Designing a minibinder against FliT from Jeotgalibaca

The target is the flagellar protein FliT from Jeotgalibaca; the sequence used may be a single domain of it.

Target sequence: MDERIIRIKEMQKMTANWDGSAAQAQEVISHLKPLVVYLSTMEAVPYSPEEALLLQAIITKQQEMIAVLKVAKAEVATEMRAMNKKEALVKNYLYPRKQPTFVNHHL

Starting binder, an 84-residue minibinder: SEEEEIEEELEELERLAEEIAELEPEDEEEAEEIAEMFDRLLDRTYRLFKRILSSEIKNPKFLIIALAINQRILINFIIFLLKY

Computed backbone of the complex, before any changes:
């Protein structure tokens, strides 16, 4: 039985079923790591054309996923900067002589 | 040889992937610079992956090594994006 092609197909299915969201992109990429590690433990037999195409589809989809994550991060950072400016303005009116404190961004 | 060139590039990408994971930005400008470094590493890794696919090289380990490097960079990039 060729477990390698079964695993590669499983990985491709995970990437193909991605709903396009940043949250699921993070989940899928994280869940692919142990599968890639598992593939690296298998016997180094040449990849078939089908396996190569599936692997290429996986890595291409992952590039799309990271791009979505980057956009989502930029949108959150923009919203947090707007909130920090409002908070700093209120603090300055309420507590003159205090300098605003910048807040770390999160996804 | 082309095989030696690919092996050397894989080793270089692995080294850079390890080094970039340890970088800590001091401000937003440096964080953007490090993010661009992640982007370039991902692009180089993807291009090397495609080069291996199109080559007549028969070393079966090269594709999985490139995939593993790509996965390492992606995971660390996600961690970076969530932290900074």
């Amino acid at each position: 039985m060729d477990e390698r092609i079964i695993r590669i197909k499983e990985m491709q299915k995970m990437t193909a079923n991605w709903d396009g969201s940043a949250a699921q992109a993070q989940e899928v990429i994280s869940h692919l790591k142990p599968l890639v590690v598992y593939l690296s433990t298998m016997e180094a037999v040449p990849y078939s054309p089908e396996e190569a195409l599936l692997l290429q589809a996986i890595i291409t989809k992952q590039q799309e996923m990271i791009a979505v994550l980057k956009v989502a991060k930029a949108e959150v950072a923009t919203e947090m900067r707007a909130m920090n400016k409002k908070e700093a303005l209120v603090k300055n009116y309420l507590y003159p002589r205090k300098q605003p404190t910048f807040v770390n961004h999160h996804l | 040889s082309e095989e030696e060139e690919i092996e050397e590039e894989l080793e270089e990408l692995e080294r850079l992937a390890e080094e970039i994971a340890e970088l800590e930005p001091e401000d937003e400008e440096e964080a953007e610079e490090i993010a661009e470094m992640f982007d370039r590493l991902l692009d180089r890794t993807y291009r090397l992956f495609k080069r291996i696919l199109s080559s007549e090289i028969k070393n079966p380990k090269f594709l999985i090594i490139a995939l593993a490097i790509n996965q390492r960079i992606l995971i660390n990039f996600i961690i970076f994006l969530l932290k900074y």

Everything said here about binding, structures and outcomes alike, comes from computational prediction and not from measurement.

The first variant carried Y46T, a change on the binder's second helix, and it is predicted to be damaging. In the starting design, which served as the baseline, Y46 lay against I59 and Q63 of the target and hydrogen-bonded to T60. T46 kept only a hydrogen bond to Q63. The likely reason is size: threonine is too small to replace the tyrosine ring's packing. The starting design remained the baseline.

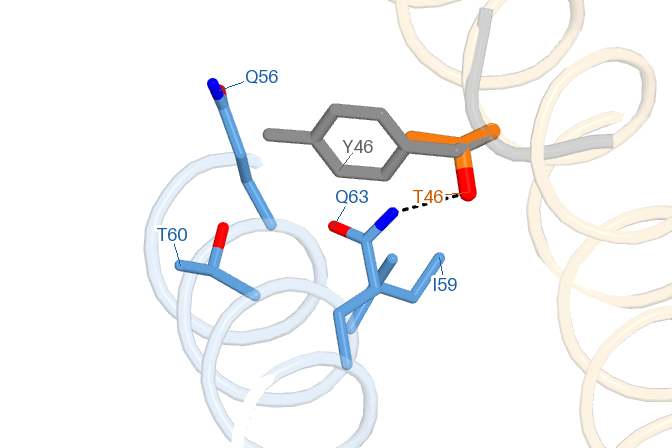
Close-up of Y46T, with the old side chain in gray, the new one in orange and target residues Q56, I59, T60 and Q63 in blue. Only one of the repeated predictions is pictured each time, with dashes for its possible hydrogen bonds; the text goes by what most predictions agree on, which may be fewer bonds.

The next variant tested L63K on the binder's third helix, and the change is predicted to be severely damaging. L63 had packed against the target's Y47, whereas K63 made no lasting contact with the target and the whole binder settled into a shifted pose. Contacts made by L42 and F49 were lost along the way, as was Y46's hydrogen bond to T60. A charged lysine probably suits this greasy, aromatic spot poorly. The baseline did not change.

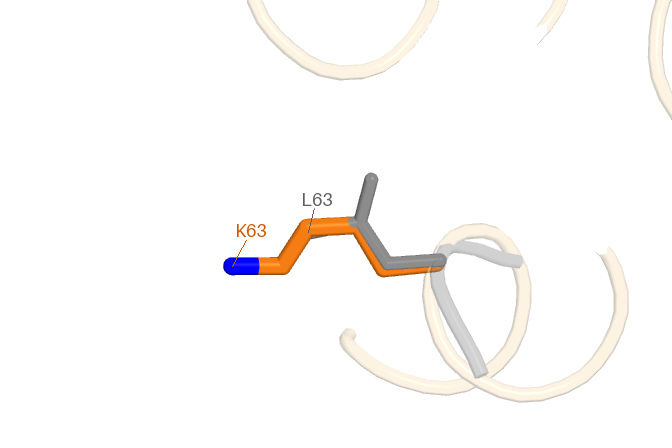
Close-up of L63K, with the old binder laid onto the new pose; no target residue is close enough to be drawn.

Y46F/Y84R came next, pairing a second change at position 46 with one at the binder's C-terminal residue. Together they are predicted to be severely damaging. F46 still packed against I59 and Q63, and now T60 as well, but without a hydroxyl it could not keep the hydrogen bond to T60. R84 held on to the backbone hydrogen bond that Y84 had made to the target's K73. These modest differences do not account for so large a loss, and the pair cannot be split into separate effects. The starting design stayed in place.

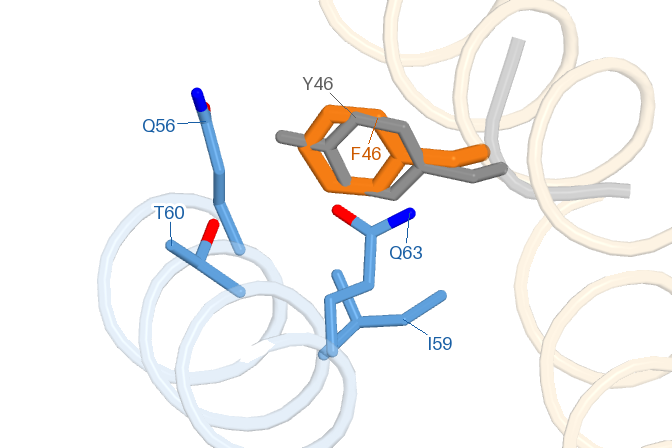
Close-up of Y46F, with target residues Q56, I59, T60 and Q63.

Q71A, on the third helix, is predicted to be severely damaging. In the baseline, Q71 was among the best-connected binder residues: its side chain hydrogen-bonded to the backbone of the target's I29 and to Q62, and it packed against L32, K33 and V36. With A71, the model no longer placed the binder on the target with any confidence. Alanine has no polar group in its side chain to make those hydrogen bonds, which probably contributed. The baseline was kept.

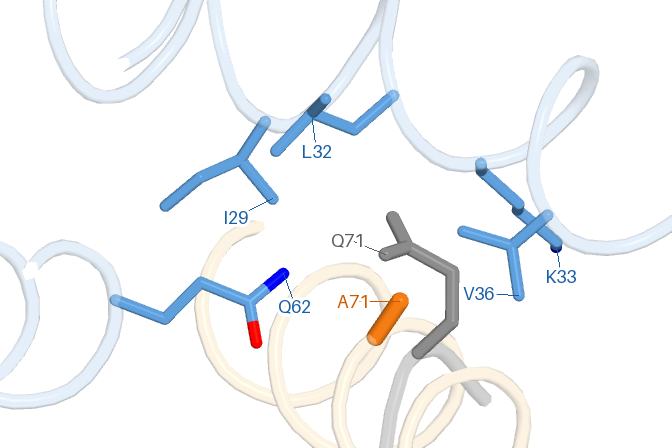
Close-up of Q71A, with target residues I29, L32, K33, V36 and Q62.

The same position was revisited in Q71N/L82Y, and this pair is predicted to be tolerated, with essentially no change overall. N71 gave up the hydrogen bonds to I29 and Q62 and kept only its packing against V36. Further along the same helix, L82 had made only passing contact with the target's Q26, while Y82 packed against it and hydrogen-bonded to it. The new tyrosine contact may have offset what was lost at 71, though neither change was tested alone. With no gain, the pair was not carried forward.

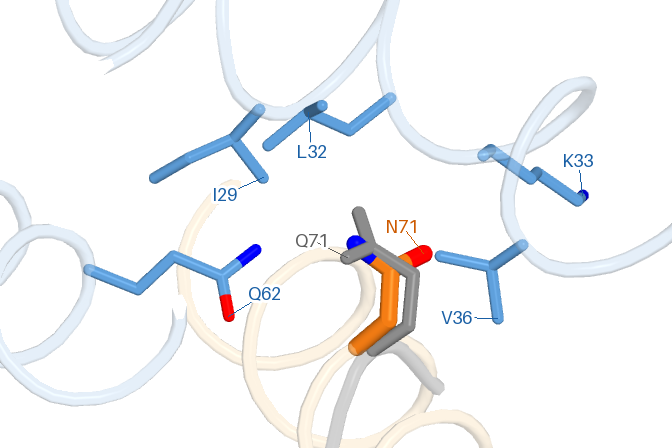
Close-up of Q71N, with target residues I29, L32, K33, V36 and Q62.

Y46L is predicted to be damaging. L46 packed against Q63 but lost both the contact with I59 and the hydrogen bond to T60. Nearby, L42 gained a backbone hydrogen bond to Q63, while N70 lost its hydrogen bond to Q62. Leucine is greasy enough for the site, but it has neither an aromatic ring nor a hydroxyl, which may be why it fell short of tyrosine. The starting design was still the one to beat.

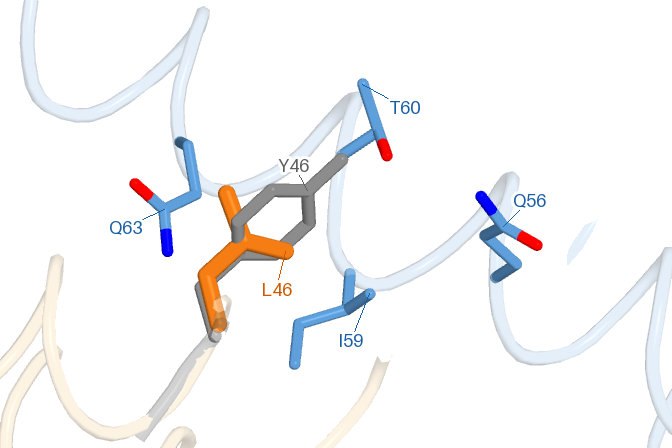
Close-up of Y46L, with target residues Q56, I59, T60 and Q63.

D39N/L81I paired a change on the second helix with one near the end of the third, and is predicted to be severely damaging. D39 had formed a salt bridge with the target's K70; N39, being neutral, could offer only a hydrogen bond and packing. L81 had made a backbone hydrogen bond to K73, which I81 replaced with side-chain packing, and Y84's backbone hydrogen bond to K73 disappeared too. Losing the negative charge opposite a lysine is a plausible part of the cost, but the two changes were not separated. The baseline stood.

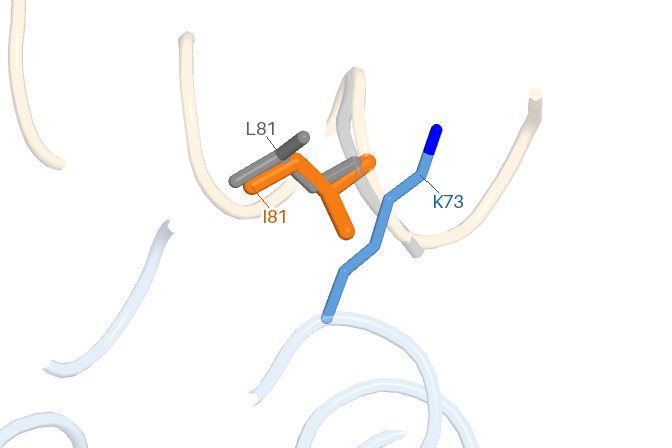
Close-up of L81I, with the old binder laid onto the new pose and target residue K73.

E28L/D39E altered both acidic residues that formed salt bridges from the second helix, and is predicted to be severely damaging. E28 had paired with the target's R81, which L28 hardly met. E39 kept its negative charge but only packed against K70, without the salt bridge. The pose moved, E32 took over a salt bridge with R81, and contacts by Y46, Q71 and F77 were lost. Leucine cannot pair with an arginine's charge, which probably hurt, though the share owed to each change is unknown. Neither was kept.

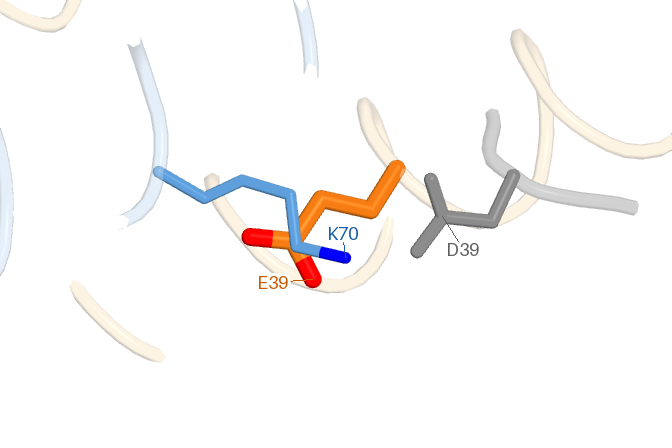
Close-up of D39E, with target residue K70.

L42M/L74W changed two leucines, one on each of the binder's contacting helices, and is predicted to be severely damaging. In the baseline both packed against the target's I66, with L74 also touching I29 and Q62. With M42 and W74 in place, the binder could no longer be positioned confidently. Tryptophan is much bulkier than leucine and may not have fitted, but the pair leaves open which change mattered more. The starting design carried on.

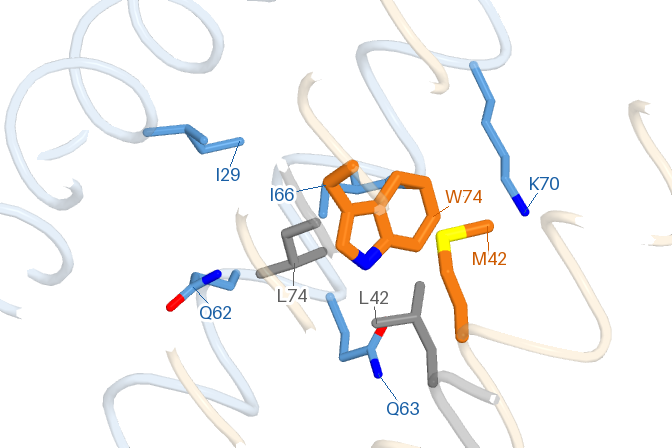
Close-up of L74W and L42M, with target residues I29, Q62, Q63, I66 and K70.

A35Q/K58L, with one change on the second helix and one in the loop before the third, is predicted to be advantageous. A35 had made no lasting contact, and Q35 did little more than brush K70 and K73. Position 58 was clear of the target both before and after. The contacts therefore do not explain the gain, and it cannot be assigned to either change. Both were carried forward, so the baseline now held Q35 and L58.

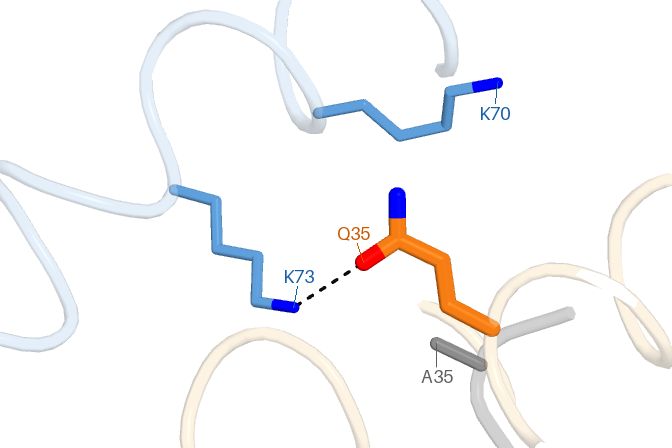
Close-up of A35Q, with target residues K70 and K73.

On this new baseline, I64Y on the third helix is predicted to be severely damaging. I64 had packed against L39 and S40 of the target. Y64 kept those contacts and added more, packing against R4 and Y47 and hydrogen-bonding to R4 and to the backbone of E43. On contacts alone it looks richer, so they do not explain the result; the bulk of the ring may carry a cost that they do not show. The baseline kept I64.

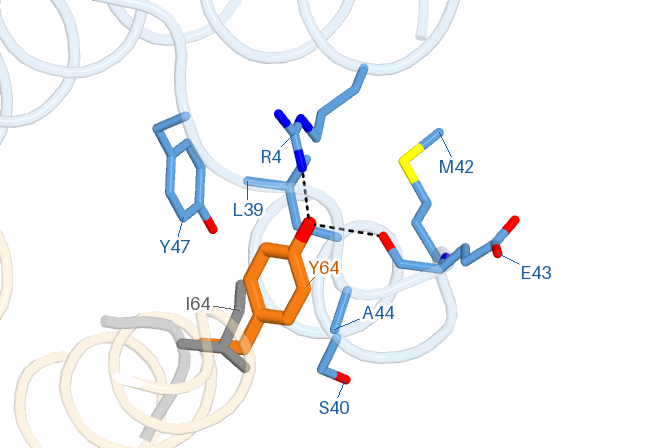
Close-up of I64Y, with target residues R4, L39, S40, M42, E43, A44 and Y47.

I64Q, at the same position, is predicted to be advantageous. Q64's side chain hydrogen-bonded to the backbone of L39 and M42 and packed against A44 and Y47, in place of isoleucine's packing on L39 and S40. N70's hydrogen bond to Q62 was lost, evidently without outweighing the benefit. Glutamine is polar enough to use exposed backbone groups yet slimmer than tyrosine, which may be why it suited this site. Q64 joined Q35 and L58 in the baseline.

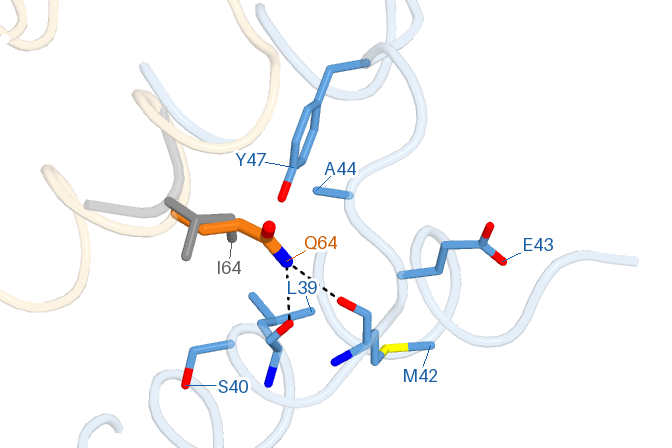
Close-up of I64Q, with target residues L39, S40, M42, E43, A44 and Y47.

N70Y, also on the third helix, is predicted to be damaging. N70 had only grazed the target's I59 and Q62, while Y70 packed firmly against I59. Elsewhere, Y46 lost its hydrogen bond to T60 and Q71 its packing on L32, although L74 gained contact with I29. The larger side chain may have crowded its neighbors, so that a local gain was paid for nearby. N70 was retained.

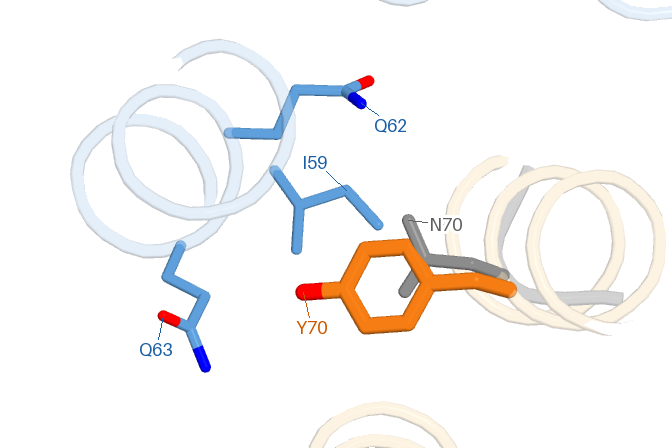
Close-up of N70Y, with target residues I59, Q62 and Q63.

F77D, toward the end of the third helix, is predicted to be severely damaging. F77 had packed against the target's I66 and the side chain of K70. With D77, no reliable placement of the binder emerged. An aspartate is small and charged, and probably makes a poor partner for I66. The baseline was unchanged.

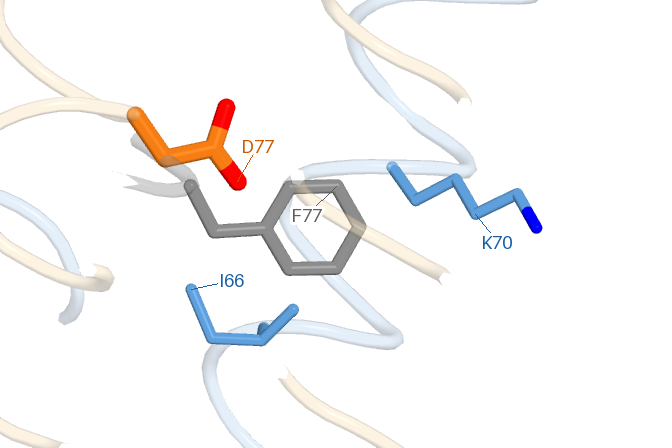
Close-up of F77D, with target residues I66 and K70.

L63Y/N70Y combined a new change at 63 with the tyrosine already seen at 70, and is predicted to be severely damaging. L63 now packed against Y47 and L55 in the baseline, but Y63 scarcely touched A52. Y70 packed against I59 and hydrogen-bonded to Q63, as the pose shifted and Y46 lost its contacts with I59, T60 and Q63. Y70 seems to have taken over ground that Y46 had held. N70Y was already harmful alone, and L63Y may have added to the damage. Neither change was adopted.

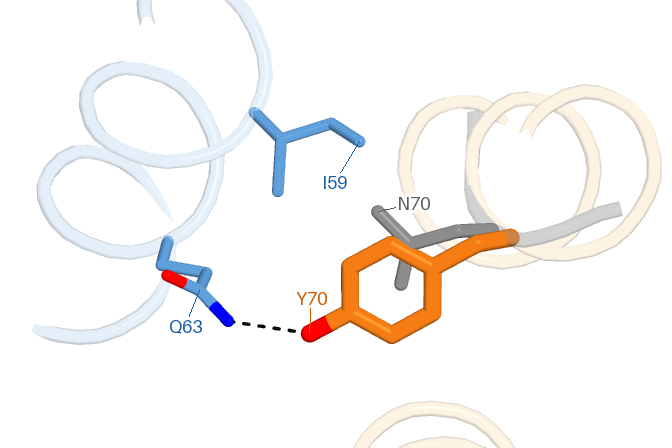
Close-up of N70Y, with the old binder laid onto the new pose and target residues I59 and Q63.

L53V/F77D joined a change on the second helix to the aspartate at 77, and is predicted to be severely damaging. V53 made only slight contact with A52 and Q56, against which L53 had packed. D77 this time formed a salt bridge with K70, but lost the packing on I66, and K61 lost its contact with A44. The new charge pairing evidently did not make up for the rest, though L53V may share the blame. The baseline was left as it was.

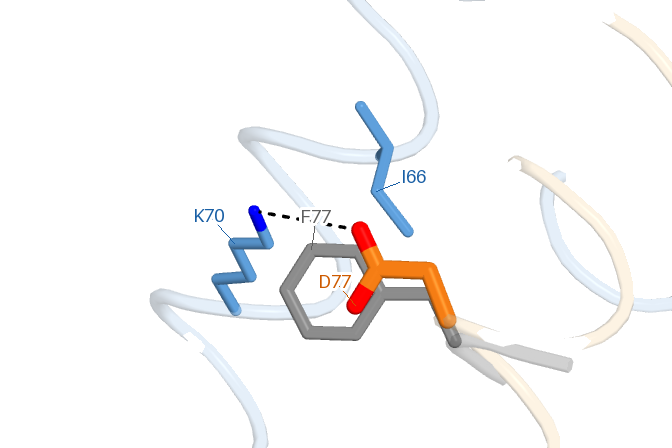
Close-up of F77D, with target residues I66 and K70.

The best design overall is therefore the starting binder with A35Q, K58L and I64Q, and it is predicted to be better than the start, with a confidently modelled interface.

Final design: SEEEEIEEELEELERLAEEIAELEPEDEEEAEEIQEMFDRLLDRTYRLFKRILSSEILNPKFLQIALAINQRILINFIIFLLKY

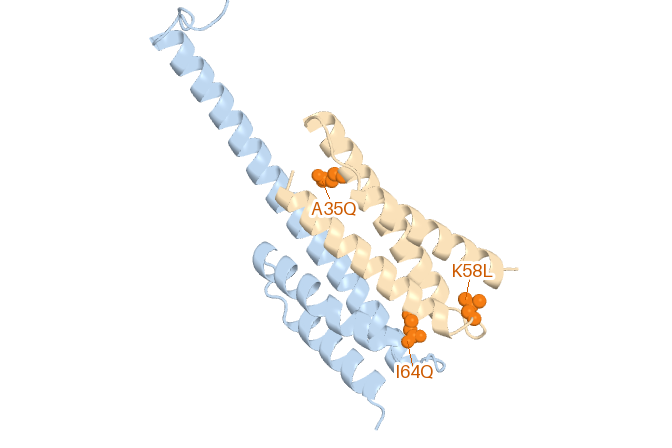
The whole final complex, with the target in pale blue, the binder in pale orange and the side chains that differ from the start as orange spheres.

The predictions favor a binder that lays two helices on this target, with greasy contacts at the center and acidic residues toward the target's basic end. On the second helix, position 46 wants tyrosine: threonine and leucine each fell short, and phenylalanine failed in company with Y84R. Acidic residues at 28 and 39 suit R81 and K70, and aspartate looks the safer choice at 39, although its replacements were only tried in pairs.

On the third helix, position 63 wants a greasy residue such as leucine. Lysine was harmful there, and tyrosine did badly alongside N70Y. Position 77 wants phenylalanine against I66 and K70; aspartate failed both alone and in a pair, even when it reached K70's charge. Position 64 rewards glutamine, which can bond to the target's exposed backbone, but not tyrosine. Position 71 favors glutamine and should not be cut back to alanine; asparagine was tolerated only together with L82Y. Position 70 is best left small, since tyrosine there came at the expense of its neighbors.

L42, L74 and L53 also pack on the target and are sensible to keep, though the evidence comes only from paired changes. The benefit of A35Q/K58L is best treated as belonging to the pair, with its cause unresolved. More contact is not always better here: tyrosines at 64 and 70 both gained contacts and still lost ground.